# Nanobody mutations on a Niastella vici four-helix bundle, step by step

The residue that stands out on this site is an arginine: long, positively charged, and within reach of several binder loops at once. It sits near the end of one helix of the target, a four-helix bundle protein from Niastella vici (the sequence may be just one domain of it). The binder is a nanobody of 120 residues. All the structures and verdicts below were computed by structure prediction; nobody measured binding.

Target sequence: MSINTFLDLEVYQLAHKFAMKIFEITHRFPPEEKYSLTDQIRRSSRSIAVNTAEGWGKRLYVGNFKRHLVDGMGSLEESKSWLLFAKDCNYIAIDIYNQLFAEAEVLGSKLRRLYDNWKDFNT

Starting nanobody: QVQLQESGGGLVQAGGSLRLSCAASGSVTSSTLMGWYRQAPGKQRELLASILGDRPFFYADSVKDRFTISRDNAKNTVYLQINSLKPEDTAVYYCNSNGFSRGGRLEDYWGQGTQVTVSS

The predicted pose of the binder on its target:
Amino acid sequence: MSINTFLDLEVYQLAHKFAMKIFEITHRFPPEEKYSLTDQIRRSSRSIAVNTAEGWGKRLYVGNFKRHLVDGMGSLEESKSWLLFAKDCNYIAIDIYNQLFAEAEVLGSKLRRLYDNWKDFNT
Amino acid sequence: QVQLQESGGGLVQAGGSLRLSCAASGSVTSSTLMGWYRQAPGKQRELLASILGDRPFFYADSVKDRFTISRDNAKNTVYLQINSLKPEDTAVYYCNSNGFSRGGRLEDYWGQGTQVTVSS
Repeated sequence: MSINTFLDLEVYQLAHKFAMKIFEITHRFPPEEKYSLTDQIRRSSRSIAVNTAEGWGKRLYVGNFKRHLVDGMGSLEESKSWLLFAKDCNYIAIDIYNQLFAEAEVLGSKLRRLYDNWKDFNT
Repeated sequence: QVQLQESGGGLVQAGGSLRLSCAASGSVTSSTLMGWYRQAPGKQRELLASILGDRPFFYADSVKDRFTISRDNAKNTVYLQINSLKPEDTAVYYCNSNGFSRGGRLEDYWGQGTQVTVSS
């Protein structure tokens, strides 16, 4: 078995990287968004990784792991919605929006694959 | 206002390397997102890498193992190290600056480009 901790999960690594990009780019956002859009997108993007880690901790119960993966998928879609607002408010350029959105879509497919394939991890 | 000047392009044999430079002048700060793009004939302009502050922000999958972006804020210059070049990398390479104006509006500025030609 090559996966010993949640840090070894590709989904976790991609989710963490995505959240860190969101953290970095939102530093430029206007101060009036600090407790609004900036706060919300940072919370939702981090939640993707956190749900993956929490689900990993409960993985002996397949239903619990999959429930957390679904919560992560929900947070991913929320983050995509906040990205759209950031683009429409002109806080990020269209090319940067397109790149972040594409990364979010890759993360979503990886989350779905992990959800679909999680069954006999320890066997 | 931001003015960008690319340099370092040229003709190189496949497998070779170049270091592209983008000298910036005007209202560029360490919080300005700087990027390198390329455009081959008949193709759309493609984002290759970007840097925010002195930390890389993005690398395209097609180049992530071969290209490295860096920034010298003291010289107001962004670099793109392009290694293991292939004929498919032949293009005009453009520097881009993306930052907020004094009026709070997000603005893009582009250099005139530098030609990279990779011979087989």

Numbering simply counts along each chain, not by an antibody scheme. The arginine is target R28. In the starting model, binder N98 hydrogen-bonds to it and binder F100 lies against it while also touching target Y91. Both come from CDR3, as does L106, which rests on a loop patch of target N90, I92 and A93. From CDR2, L52 covers target E24 and I25, F57 covers K21 and I25 with a backbone hydrogen bond to K21, and F58 sits on Q99. L33 in CDR1 meets target I96, and framework Y37 hydrogen-bonds to target D95. So the site is mixed: greasy patches ringed by charge.

Each step below starts from the best design so far.

## Step 1: L52H and R55H

With these two CDR2 mutations, the nanobody was far less likely to bind, by the model. L52 had been resting on target E24 and I25, while R55 only grazed E24. The variant had no reliable placement, so its new contacts can't be read. A plausible reason is that histidine, being more polar than leucine, suits the greasy I25 less well. The pair was tested together, so the blame can't be divided. The starting design stayed the best.

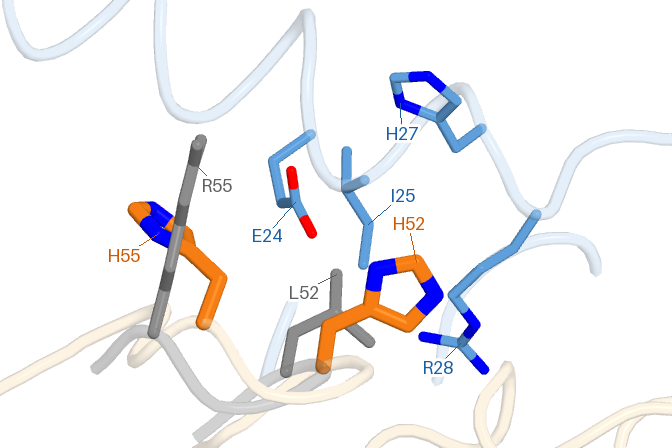
Close-up of L52H and R55H, with the old side chains in gray, the new ones in orange and target residues E24, I25, H27 and R28 in blue. Only one of the repeated predictions is pictured each time, with dashes for its possible hydrogen bonds; the description keeps to bonds found in a majority of the models.

## Step 2: L52Y and N98G

This pair, one mutation in CDR2 and one in CDR3, was predicted to be strongly deleterious. L52 had its contacts with target E24 and I25, and N98 its hydrogen bond to R28. Glycine has no side chain with which to replace that bond, which probably hurt, though tyrosine at 52 may have done as much harm. The model gave no dependable pose to settle it. Neither mutation was kept.

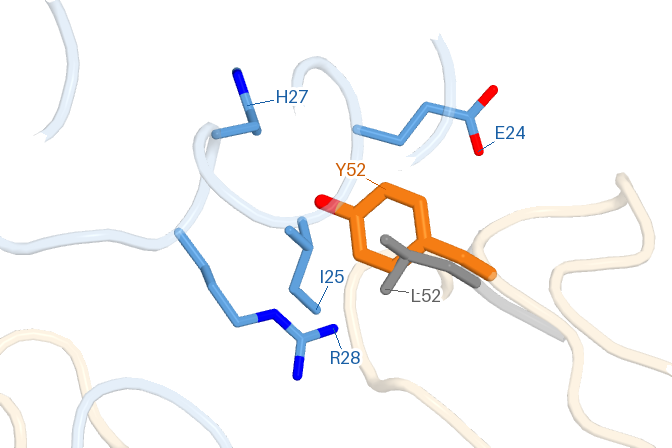
Close-up of L52Y beside target residues E24, I25, H27 and R28.

## Step 3: F58H and G99A

Swapping F58 in CDR2 and G99 in CDR3 came out level with the best design so far: predicted neutral. H58 still rested on target Q99 and added a hydrogen bond to it, while A99 made only marginal contact with R28, where G99 had no steady contact. Histidine can be both flat and polar, so it likely replaced phenylalanine without much net change. The starting design was retained.

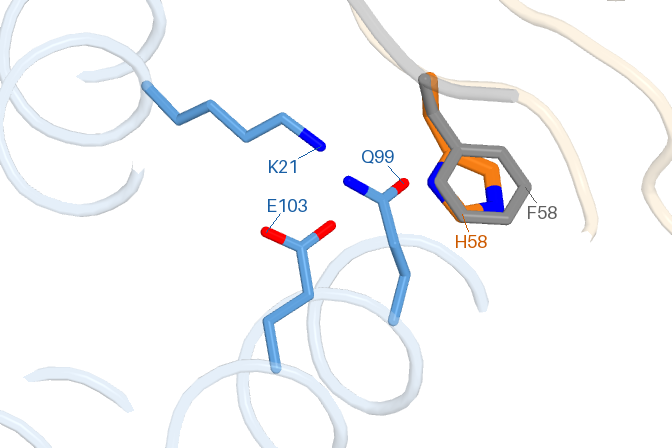
Close-up of F58H beside target residues K21, Q99 and E103.

## Step 4: R55L and L106Y

Together, these CDR2 and CDR3 mutations came out behind in the prediction, by a plain margin. R55 had little to lose, with only a slight touch on target E24. L106 had more, since it covered N90, I92 and A93. Tyrosine is larger and more polar than leucine, which may not suit that patch, but the variant's own contacts couldn't be trusted and R55L was never separated out. Both mutations were dropped.

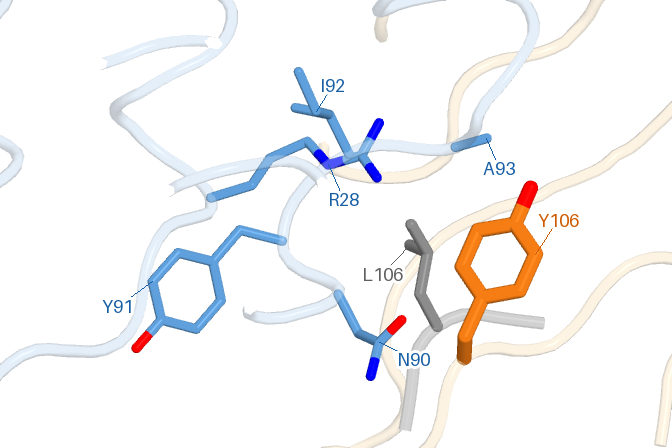
Close-up of L106Y, with the variant laid onto the earlier design's pose, beside target residues R28, N90, Y91, I92 and A93.

## Step 5: L52F and F58Y

Here two CDR2 neighbors changed at once, and the result was predicted to diminish binding severely. L52 had been on target E24 and I25, F58 on Q99. Phenylalanine is as greasy as leucine, so lost greasiness can't be the explanation at 52; its larger, flat ring might be. No trustworthy pose came back, and F58Y could also have contributed. The starting design remained the reference.

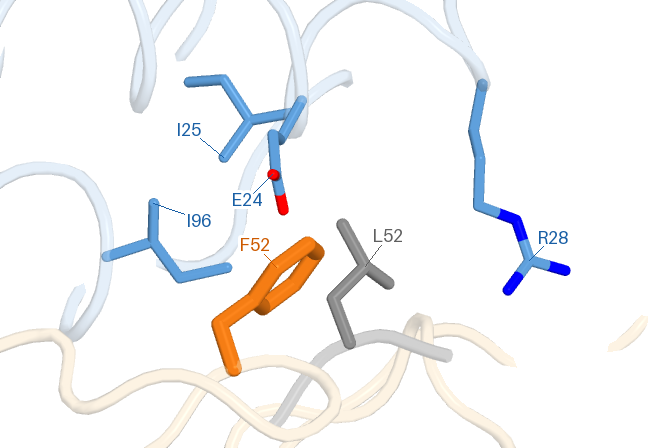
Close-up of L52F beside target residues E24, I25, R28 and I96.

## Step 6: F57L and L106S

The combination of F57L in CDR2 and L106S in CDR3 was far less likely to bind, by the model. F57 had covered target K21 and I25, with its backbone hydrogen-bonded to K21; L106 had covered N90, I92 and A93. Serine is small and polar, so it probably gave up most of the greasy contact at 106. How much F57L added is unknown, as the new interface wasn't resolved with any confidence. Neither was carried forward.

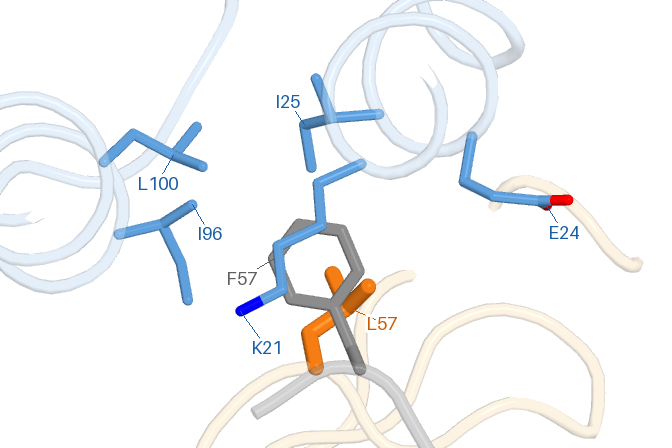
Close-up of F57L beside target residues K21, E24, I25, I96 and L100.

## Step 7: F58L and N98G

This pairing of a CDR2 and a CDR3 mutation fell far behind in the prediction. F58 had rested on target Q99, and N98 had hydrogen-bonded to R28. As in step 2, glycine offers no side chain to keep that bond, a likely part of the problem. F58L can't be judged from this result, and no clear pose was available. The best design so far was still the starting one.

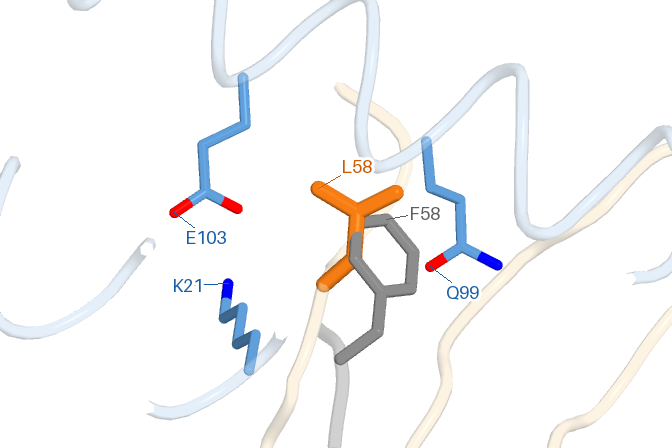
Close-up of F58L beside target residues K21, Q99 and E103.

## Step 8: L33I and R55F

L33I in CDR1 and R55F in CDR2 were together predicted to be beneficial. L33 had touched only target I96; I33 reached I25, R28 and I96. R55 had grazed E24, whereas F55 lay against K21 and E24. Nearby, binder L47 gained contact with Q99, and F57 with I96 and L100. The extra greasy surface probably helped, though the two mutations weren't tested apart. Both were kept, giving a new best design.

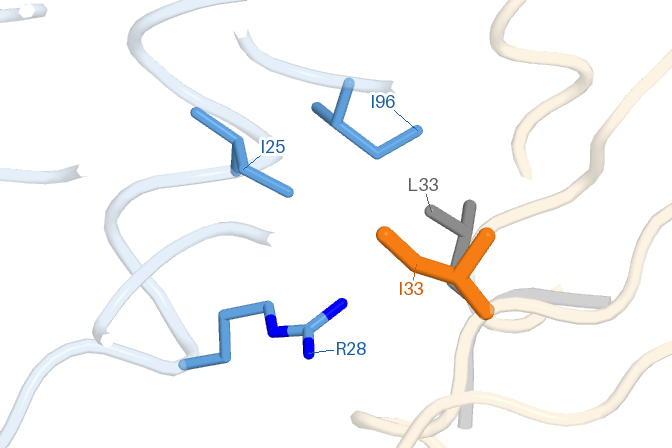
Close-up of L33I beside target residues I25, R28 and I96.

## Step 9: N98Y

On its own, this CDR3 mutation was predicted to be highly deleterious. N98 had its hydrogen bond to target R28. Tyrosine can also form hydrogen bonds, so polarity alone doesn't seem to be enough; its much greater bulk is a likely culprit. With no dependable pose, that stays a guess. N98 was retained, along with I33 and F55.

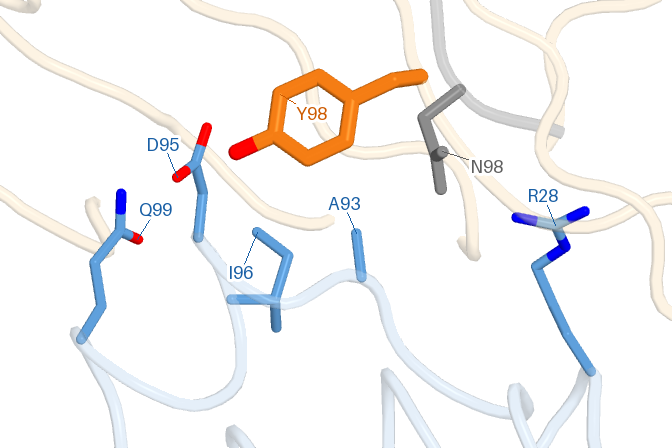
Close-up of N98Y beside target residues R28, A93, D95, I96 and Q99.

## Step 10: F100Y and L106W

Changing these two CDR3 residues left the design far less likely to bind, by the model. F100 had lain against target R28 and Y91, and L106 against N90, Y91, I92 and A93. Tryptophan is greasy but much larger than leucine, so size may be the difficulty at 106. F100Y adds only a hydroxyl, and its share is unknown. The variant's contacts were too uncertain to use, and the step 8 design stood.

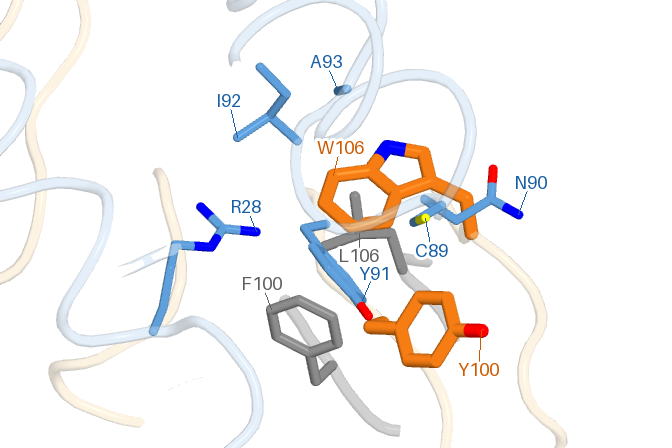
Close-up of L106W and F100Y, with the variant laid onto the earlier design's pose, beside target residues R28, C89, N90, Y91, I92 and A93.

## Step 11: S50Y and L52M

This CDR2 pair was predicted to diminish binding by a large margin. S50 had only brushed target I96 and Q99, while L52 covered E24 and I25. Methionine is also greasy, so the far bulkier Y50 may carry much of the blame, but the pair doesn't prove it and the pose was unreliable. Both positions kept their residues.

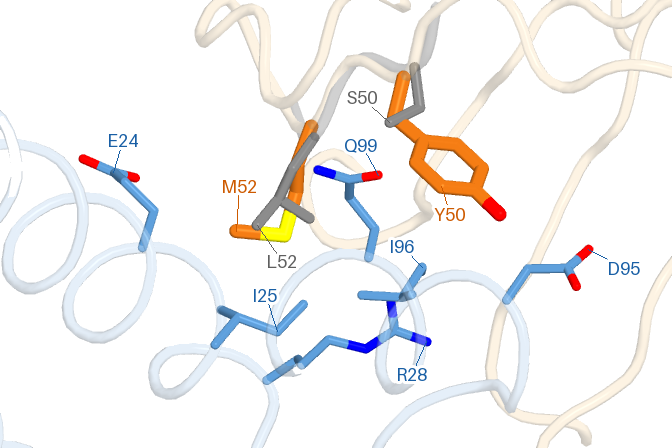
Close-up of S50Y and L52M beside target residues E24, I25, R28, D95, I96 and Q99.

## Step 12: S101A

Removing this CDR3 hydroxyl was predicted to be neutral. S101 had no steady contact with the target, and neither did A101. With nothing at the interface to gain or lose, the tie is unsurprising. S101 stayed.

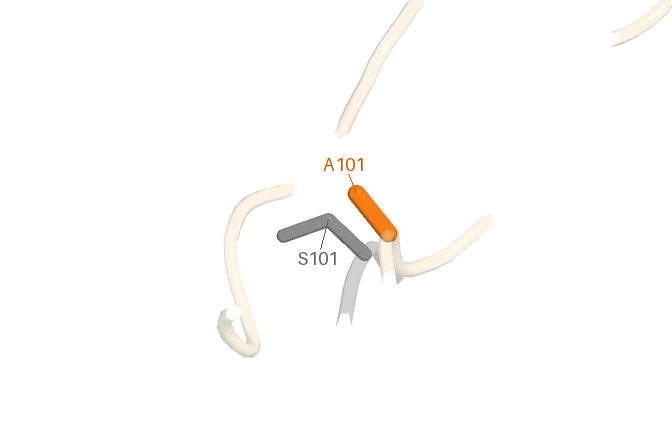
Close-up of S101A, where no target residue is close enough to be drawn.

## Step 13: S31L

This single CDR1 mutation came out ahead in the prediction. S31 had barely met target R28; L31 lay against H27 and R28, and its backbone hydrogen-bonded to R28. L52 also gained contact with R28, and N98 added a backbone hydrogen bond to it, while L47 lost Q99. Leucine's larger greasy surface likely helped cover the arginine's long side chain. S31L joined L33I and R55F in the new best design.

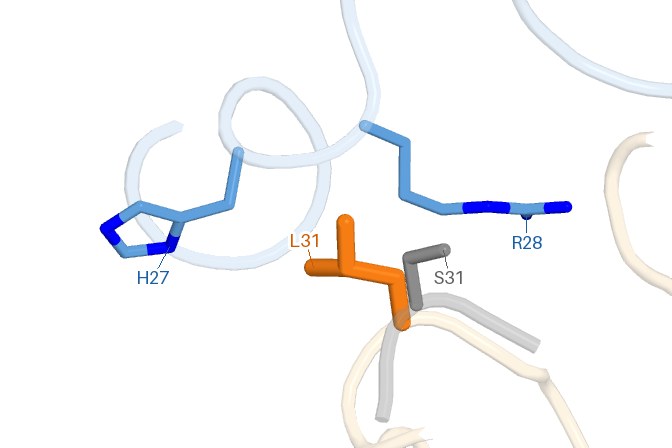
Close-up of S31L beside target residues H27 and R28.

## Step 14: L52R

Tested alone, this CDR2 mutation was predicted to be severely deleterious. L52 now touched target E24, I25 and R28. Arginine could in principle attract E24, but it would also put a positive charge near R28 and a polar group near I25, which probably outweighed that. No solid pose was produced. L52 was kept.

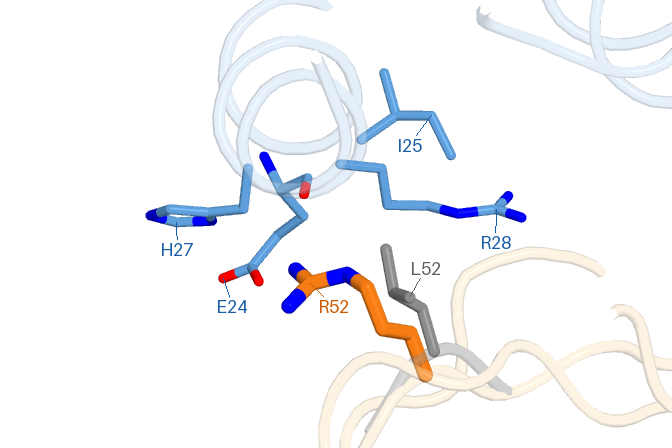
Close-up of L52R, with the variant laid onto the earlier design's pose, beside target residues E24, I25, H27 and R28.

## Step 15: F58L and Y59W

These adjacent CDR2 mutations were, as a pair, predicted to boost binding. L58 gave up the contact with target Q99 and merely skimmed K21. W59, where tyrosine had no steady contact, covered I96, Q99 and L100. Y37 and L47 gained contact with D95, while L31 lost its side-chain contacts with H27 and R28, and L52 lost E24. Tryptophan's broad greasy surface probably more than repaid the losses. Both mutations were carried forward.

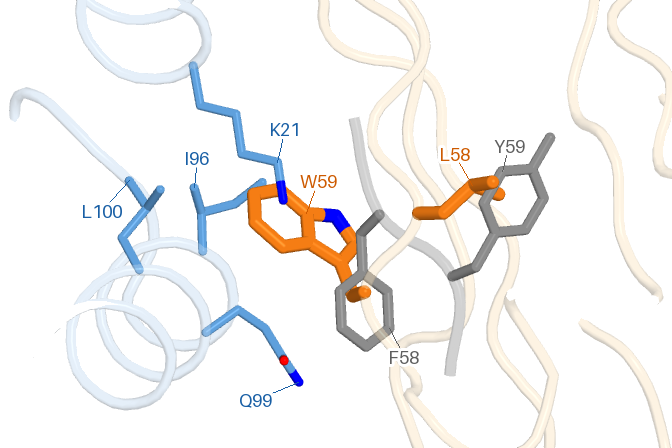
Close-up of F58L and Y59W beside target residues K21, I96, Q99 and L100.

## The final design

The step 15 design is the overall best, predicted to be far more likely to bind than the start. It carries S31L, L33I, R55F, F58L and Y59W, and its modelled interface is confident.

Final nanobody: QVQLQESGGGLVQAGGSLRLSCAASGSVTSLTIMGWYRQAPGKQRELLASILGDFPFLWADSVKDRFTISRDNAKNTVYLQINSLKPEDTAVYYCNSNGFSRGGRLEDYWGQGTQVTVSS

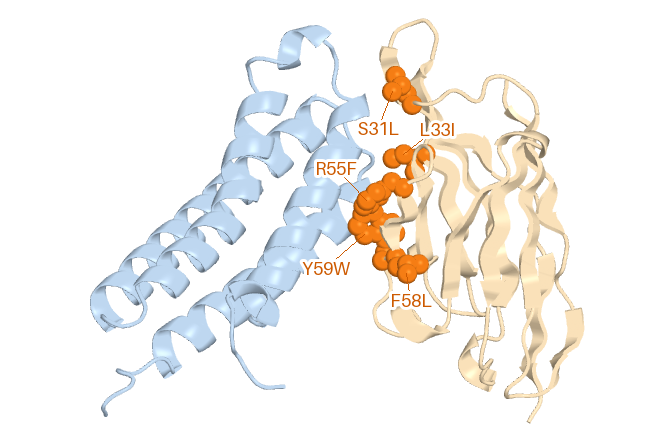
The whole final complex, with the target in pale blue, the binder in pale orange and the side chains that differ from the start as orange spheres.

## What this target wants from a binder

The predictions favor greasy side chains around a few well-kept polar contacts. Position 52 wants leucine: R failed alone, and H, Y, F and M all failed in pairs. Position 98 wants asparagine, which hydrogen-bonds to target R28; Y failed alone and G in two pairs. Leucine is the safe choice at 106, over N90 and I92, since Y, S and W all sat in losing pairs.

In CDR1, leucine at 31 is favored on its own evidence, and isoleucine at 33 alongside F55. A tryptophan at 59, over I96, Q99 and L100, is the other feature to copy, though it was only tested with F58L. Position 58 looks tolerant: H was neutral beside G99A, and L was acceptable beside W59.

Keep F57 and F100, whose replacements were only tried in losing pairs, and Y37, which hydrogen-bonds to D95 and was never varied. Avoid bulk at 98 and added positive charge at 52. Framework K64 also sits near target K21, a like-charge pairing that no step tested.